# Designing a minibinder for a calcium/calmodulin-dependent kinase

The target is calcium/calmodulin-dependent protein kinase type 1-like.

Target sequence: GAFSEVVLAEEKATRKLVAIKCIAKKALEGKESSIENEIAVLHKIKHPNIVALDDIYESSTHLYLIMQLVSGGELFDRIVEKGFYTERDASALIRQILDAVKYLHRMGSVHRDLKPENLLYYSLDEDSKIMISDFGLSKIEGCGSVMATACGT

Starting binder: QKKEKIKFLIKFIKKIIKKLKKKNKKGRKYAKKLEKLLKKSNGDEDPLFDIIIKAFKMFHEANQ

Here is the predicted structure of the unmutated complex.
């Protein structure tokens, strides 16, 4: 949206690819304490199925959220493409999501609806784990998914 | 805890139903079938889990 975007970047110290969510401070007006609480919760989250917030930087006009990169695409796109979810595979997928949701509730995350678009595969591997993205940030108008399109072709 | 898990499962199934309704005639037929199954589940976890598995298969089939 007009107030946020997600870009692919390389962290110099580690050579690790990360996603950077850029949020205009203007989008945060009137929502500062609510967003601060959500970001504080996200910063504490350590769960294998939740996209991590690694670091936060600030300029006079923007917040920059340094986030774990995920590249496997949306769950439903993969269901369309592959279509051979065994009962075991579907059960494992749902359990990962439920475990992550249970963890978020215990961590005091404010209630919000988990959107199907926020269920992203970590990688293109067939056995990739599923990830919850952007949980807690939906209150920021124009806040997009952390899944970045690859750059540099 | 358990009540929140069931609410999530129901909401997840409803999202799949919504996607099926928008897809095509086959998807709308599958959506109606899933709605009936959801109503019959009486909010119990095991039937809801079975419905999700069926919904994945139906979603794939509707997109072929």

All structures and binding outcomes here come from computational prediction rather than measurement.

## 1. Phe8Met

What would you expect from Phe8Met in the starting binder?

Prediction: Expect much weaker binding. Phe8, in the binder's first helix, rests against the target's hydrophobic Ile97, Leu98, Val101 and Leu114. With methionine, no reliable bound structure emerges. The flexible chain probably cannot fill this patch as a broad, rigid ring does. The starting binder stays.

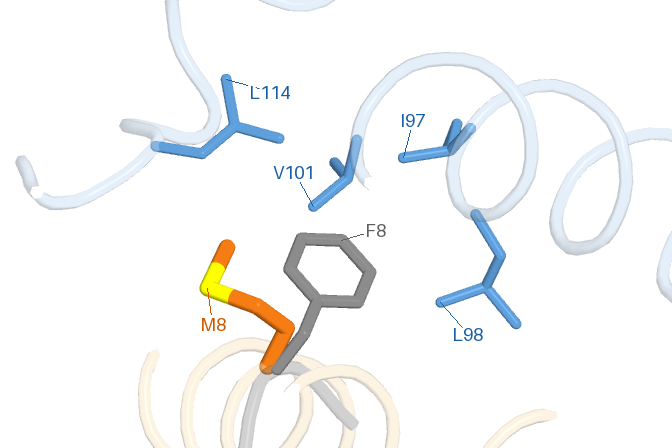
Phe8Met is overlaid on the earlier pose, with the old side chain gray, the new one orange, and target Ile97, Leu98, Val101 and Leu114 blue. Each close-up shows one of several predicted models, with close polar atoms joined by dashes; the text follows the consensus of the predictions, so the two can differ.

## 2. Lys19Gly

Is binding impaired by Lys19Gly?

Prediction: Yes, it is impaired. Lys19, further along the first helix, lies against the target's Phe76 and Pro116, and the variant has no convincing placement. Glycine removes the side chain and tends to loosen helices, and either effect could matter. The mutation is dropped.

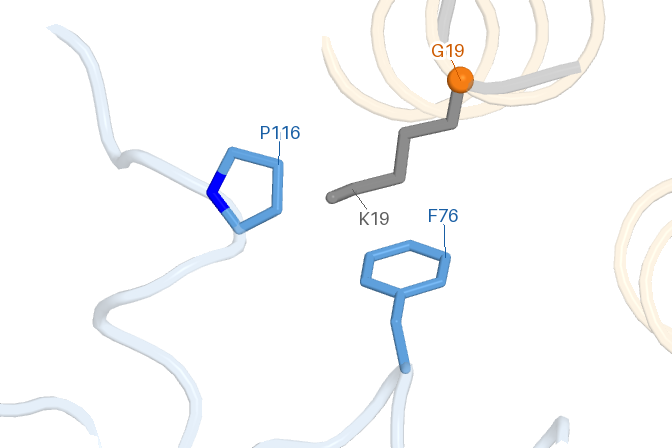
Lys19Gly is overlaid on the earlier pose beside target Phe76 and Pro116.

## 3. Lys11Leu

Does Lys11Leu improve, impair or maintain binding?

Prediction: It likely impairs binding. Lys11, in the first helix, forms a salt bridge with the target's Asp113. Uncharged leucine cannot do so, which may explain why this variant's position on the target is uncertain. Lysine stays.

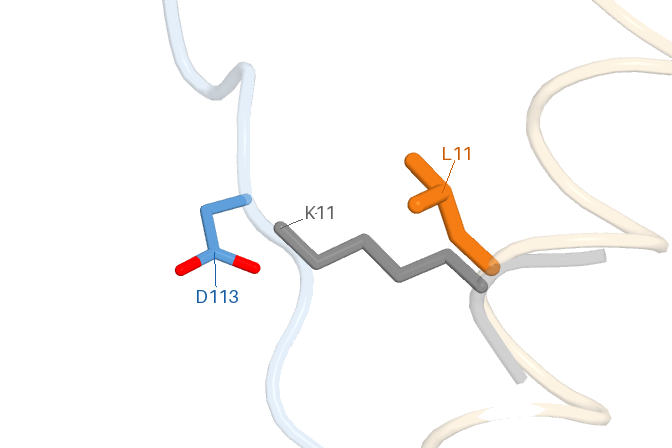
Lys11Leu is shown with target Asp113.

## 4. Ile53Arg

Does Ile53Arg damage binding to the target?

Prediction: It does; binding suffers. Ile53, in the binder's third helix, touches the target's Glu87 and Ala90. Arginine keeps these contacts and reaches Thr86, but forms no salt bridge with the glutamate. A compact nonpolar group seems to suit this spot better than a long, charged one, and isoleucine stays.

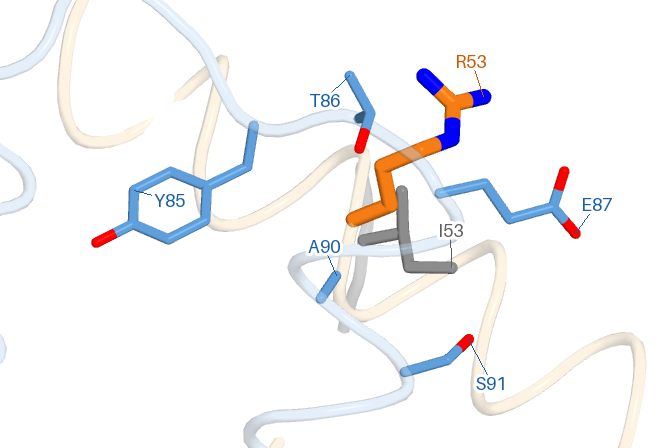
Ile53Arg is shown with target Tyr85, Thr86, Glu87, Ala90 and Ser91.

## 5. Phe8Met + Phe56Ile

Would Phe8Met + Phe56Ile make the binder better?

Prediction: Probably not; it looks far worse. Phe56, in the third helix, meets the target's Ile79, Ala90 and Leu93, while Phe8 covers the patch around Leu98. Without these rings, the model finds no dependable complex. Phe8Met alone causes a large predicted loss, so little can be learned about Phe56Ile here. The pair is discarded.

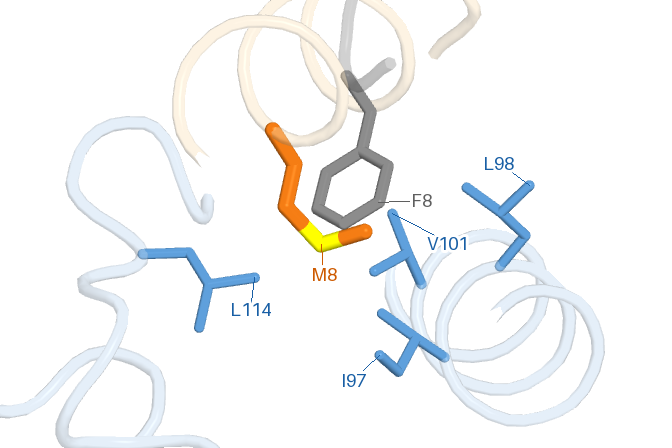
Phe8Met is shown with target Ile97, Leu98, Val101 and Leu114.

## 6. Glu4His + His60Leu

What would you expect if the binder carried Glu4His + His60Leu?

Prediction: Expect weaker binding. Glu4, early in the first helix, touches and hydrogen-bonds to the target's His105. His60, late in the third, hydrogen-bonds to the backbone of target Ile79 and touches Gly83. The variant cannot be placed with confidence. Leucine's side chain cannot hydrogen-bond, a plausible cost, but either mutation could be responsible. Neither is kept.

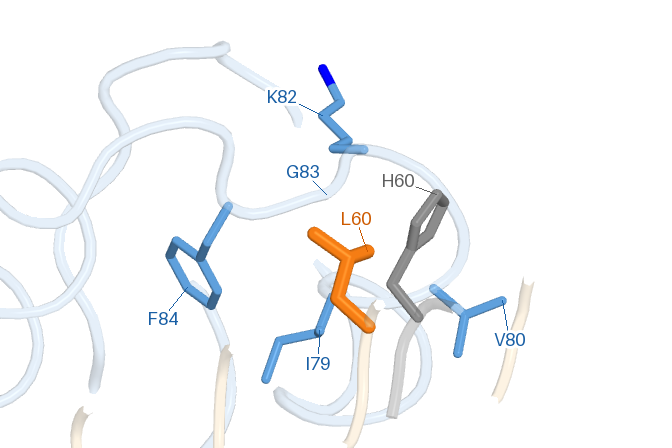
His60Leu is shown with target Ile79, Val80, Lys82, Gly83 and Phe84.

## 7. Phe8Met + Lys19Leu

Is binding impaired by Phe8Met + Lys19Leu?

Prediction: Yes, severely. These first-helix mutations replace the ring beside the target's Ile97 and Leu114 and the lysine beside its Phe76 and Pro116. No trustworthy bound arrangement results. Leucine does not rescue Phe8Met, and its own effect is unknown. The starting binder remains the best design so far.

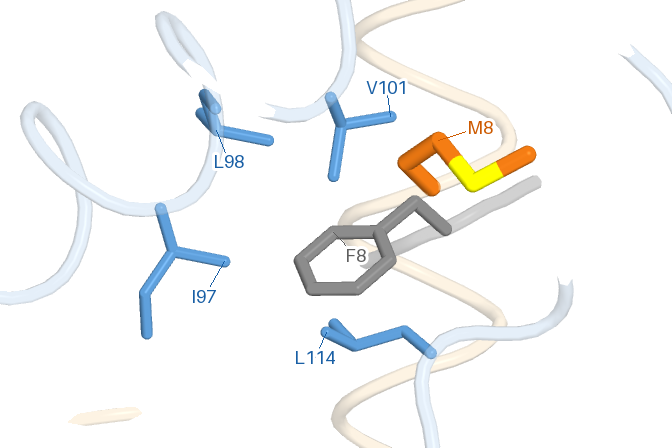
Phe8Met is shown among target Ile97, Leu98, Val101 and Leu114.

## 8. Glu4Pro + Asn24Gly

Does Glu4Pro + Asn24Gly improve, impair or maintain binding?

Prediction: It likely improves binding greatly. Pro4 gives up the hydrogen bond to the target's His105 but still rests against it. Binder position 24, in a loop, has no consistent target contact before or after. Elsewhere, binder Phe12 gains target Pro116, binder Phe56 gains target Ile94, and binder Asp50 no longer sits near the like-charged target Glu87.

Proline can suit the start of a helix and glycine can ease a turn, so the pair may help the binder seat itself, though the credit cannot be divided. This becomes the best design so far.

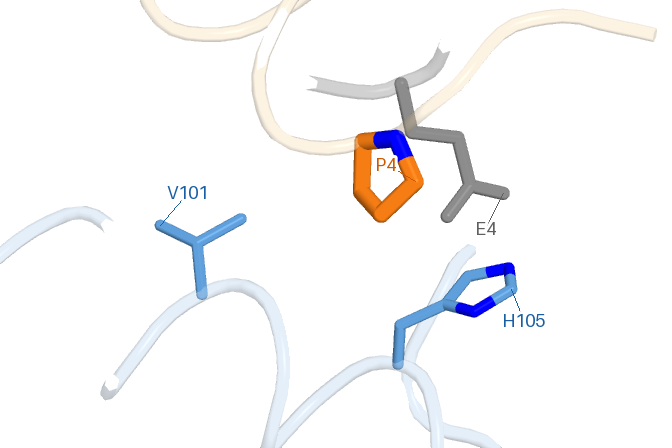
Glu4Pro is shown with target Val101 and His105.

## 9. Pro4Met

Does Pro4Met damage binding to the target?

Prediction: It does; binding suffers badly. Methionine still touches the target's His105. Binder Lys15 gains target Leu114, while binder Phe12 loses target Pro116. These shifts hardly explain so large an effect. Because Gly24 is still present, the result shows that proline matters in this design, perhaps by constraining the start of the helix. Pro4 stays.

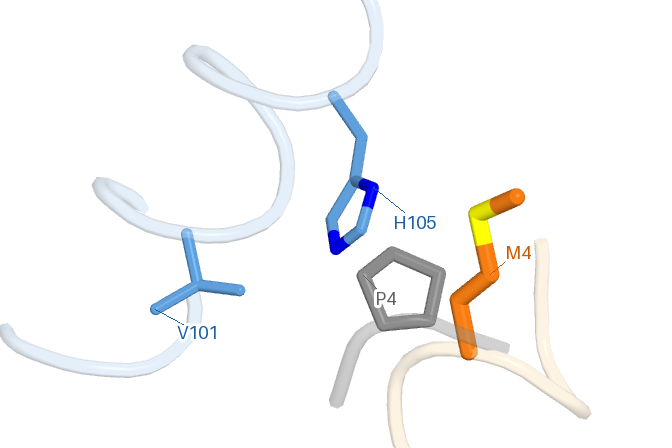
Pro4Met is shown with target Val101 and His105.

## 10. Phe59Leu + His60Lys

Would Phe59Leu + His60Lys make the binder better?

Prediction: Probably not; it looks far worse. In the third helix, Phe59 spans the target's Phe76, Ile79 and Val80, whereas leucine reaches only Val80. His60 now hydrogen-bonds to the backbone of target Ile79 and Val80; lysine loses these bonds and merely touches Lys82 and Gly83. Both losses may contribute, and the pair is dropped.

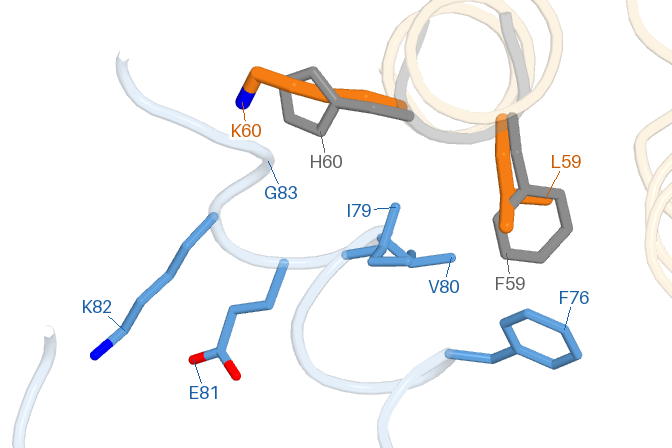
Phe59Leu + His60Lys is shown with target Phe76, Ile79, Val80, Lys82 and Gly83.

## 11. Phe12Tyr + His60Met

What would you expect from Phe12Tyr + His60Met?

Prediction: Expect much weaker binding. Phe12, in the first helix, nestles among the target's Leu75, Phe76, Pro116 and Leu119. Tyrosine brings a hydroxyl to these nonpolar surroundings, while methionine cannot reproduce His60's bonds to the target backbone. Either could explain why the modelled complex is unreliable. Neither is kept.

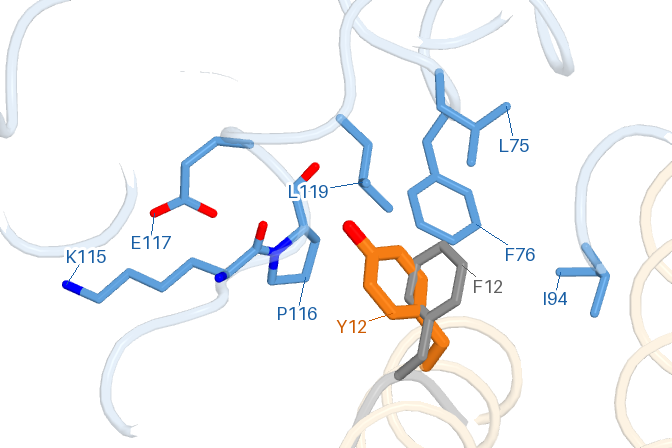
Phe12Tyr is shown with target residues including Leu75, Phe76, Pro116 and Leu119.

## 12. His60Thr

Is binding impaired by His60Thr?

Prediction: Yes, severely. Threonine trades histidine's bonds to the backbone of target Ile79 and Val80 for one to the backbone of Tyr85, and touches Phe84. Other contacts shift too. Despite some gains, binder Phe8, Phe12 and Phe59 lose target Val101, Pro116 and Phe76, respectively. The shorter side chain may hydrogen-bond at the expense of the wider fit. His60 stays.

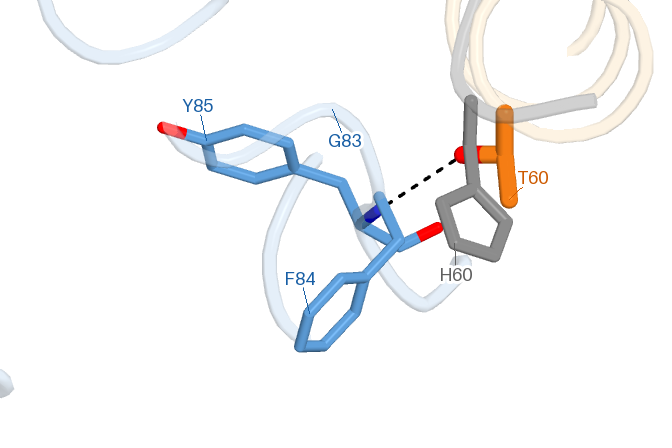
His60Thr is shown with target Gly83, Phe84 and Tyr85, with the old binder overlaid on the new pose.

## 13. Phe56Ile

Does Phe56Ile on its own improve, impair or maintain binding?

Prediction: It likely improves binding. In the best design so far, Phe56 contacts the target's Ile79, Phe84, Leu93 and Ile94. Isoleucine keeps Ile79 and Ile94 and exchanges the others for Tyr85 and Ala90. Binder His60 moves its hydrogen bonding to the backbone of target Lys82 and gains Tyr85.

A slimmer hydrophobic side chain may let the third helix settle more comfortably. Phe8Met evidently masked any such benefit in variant 5. This becomes the best design so far.

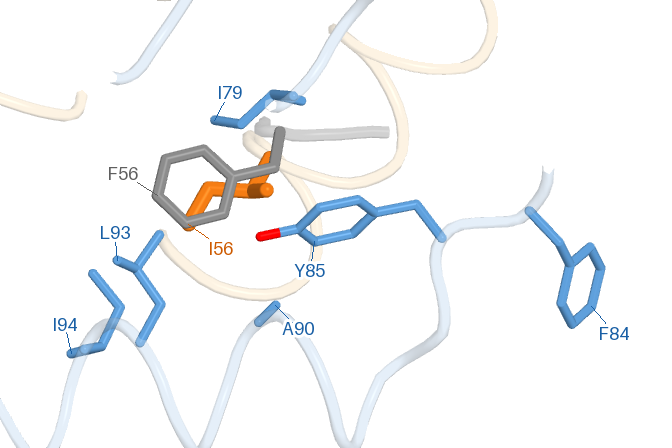
Phe56Ile is shown with target Ile79, Phe84, Tyr85, Ala90, Leu93 and Ile94.

## 14. Phe59Leu

Does Phe59Leu on its own damage binding to the target?

Prediction: It does; binding suffers. Leucine keeps the target's Phe76 and Val80 but misses Ile79. Binder Phe12 also loses target Ile94, while binder Lys15 gains target Glu117. As in variant 10, leucine seems too small to cover this hydrophobic surface. Phe59 stays.

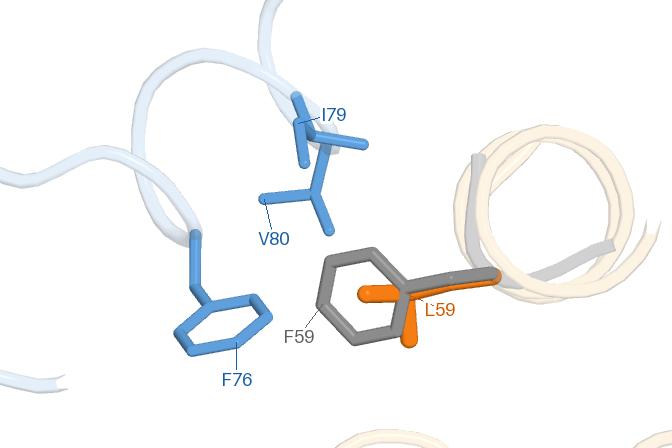
Phe59Leu is shown with target Phe76, Ile79 and Val80.

## 15. Ile56Met

Would Ile56Met make the binder better?

Prediction: Probably not; it looks about unchanged. Methionine holds the target's Ile79 and Ile94 but loses Tyr85 and Ala90, and binder His60 bonds to the backbone of target Ile79 and Val80 again. The site appears to accept either nonaromatic hydrophobic chain, and His60's move to Lys82 seems inessential. Ile56 stays.

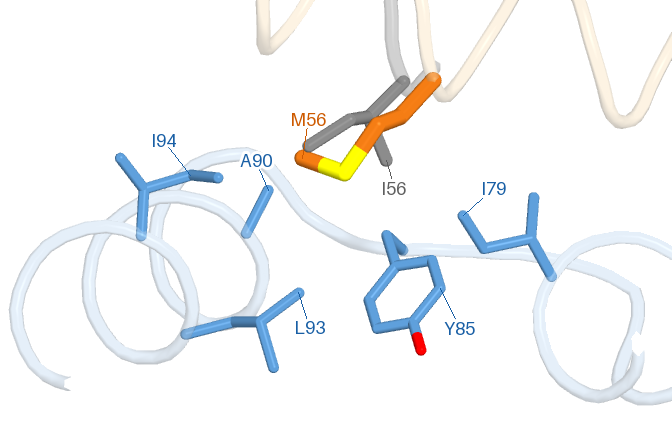
Ile56Met is shown with target Ile79, Tyr85, Ala90, Leu93 and Ile94.

## 16. Ile53Val

What would you expect from Ile53Val?

Prediction: Expect roughly unchanged binding. Like isoleucine, valine touches the target's Glu87, Ala90 and Ser91, and binder Phe49 now reaches Ser91 too. Unlike arginine, valine remains compact and nonpolar, which seems sufficient. With no clear gain, Ile53 stays.

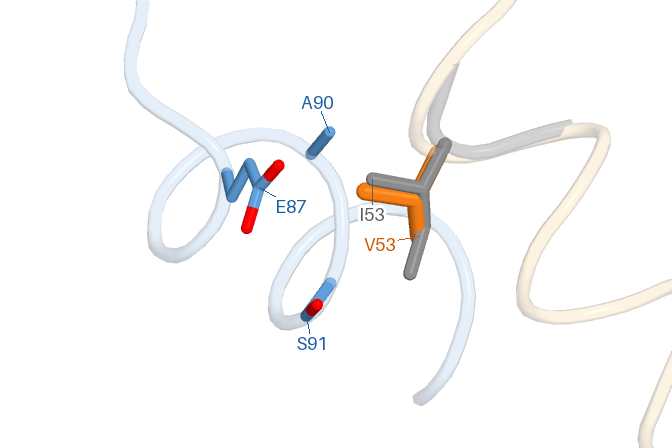
Ile53Val is shown with target Glu87, Ala90 and Ser91.

## 17. Lys5Glu + Ile53Val

Is binding impaired by Lys5Glu + Ile53Val?

Prediction: No, it is about preserved. In the first helix, Lys5 leans on the target's Leu98, whereas glutamate touches the target's Lys102 without forming a salt bridge. Val53 keeps the same partners as before. Since Ile53Val alone changes little, position 5 appears to tolerate charge reversal. Neither mutation is carried forward.

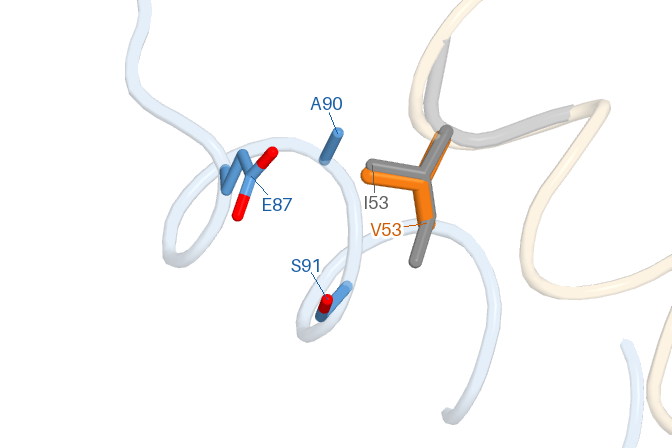
Ile53Val is shown beside target Glu87, Ala90 and Ser91.

## The resulting design

The best design overall is variant 13, carrying Glu4Pro + Asn24Gly + Phe56Ile. It is predicted to bind far better than the starting binder, with a confidently modelled interface.

Final binder: QKKPKIKFLIKFIKKIIKKLKKKGKKGRKYAKKLEKLLKKSNGDEDPLFDIIIKAIKMFHEANQ

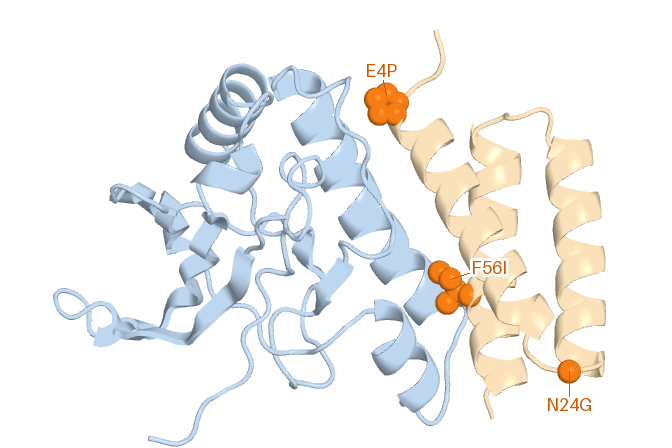
The final complex shows the target in pale blue and the binder in pale orange, with side chains that differ from the start as orange spheres.

## What this target wants

The predictions favor two binder helices covering a largely hydrophobic surface. In the first, they favor Phe8 against the target's Ile97, Leu114 and Leu119, and Lys11 paired with its Asp113. Phe12 fills the area around target Leu75 and Phe76, though it is never mutated alone. Lys19, beside target Phe76, is preferred to glycine. Pro4, beside target His105, is favored in a design that also carries Gly24, whose own contribution is untested.

In the third helix, the predictions favor compact isoleucine or valine at 53, and isoleucine or methionine at 56 between target Ile79 and Ile94. They also favor Phe59 across target Phe76, Ile79 and Val80, and His60 within hydrogen-bonding reach of the nearby target backbone.

They disfavor methionine at 4 or 8, leucine at 11 or 59, arginine at 53, and every tested variant that replaces His60. Ring size is best judged site by site: the predictions favor phenylalanine at 8 and 59, but a slimmer chain at 56.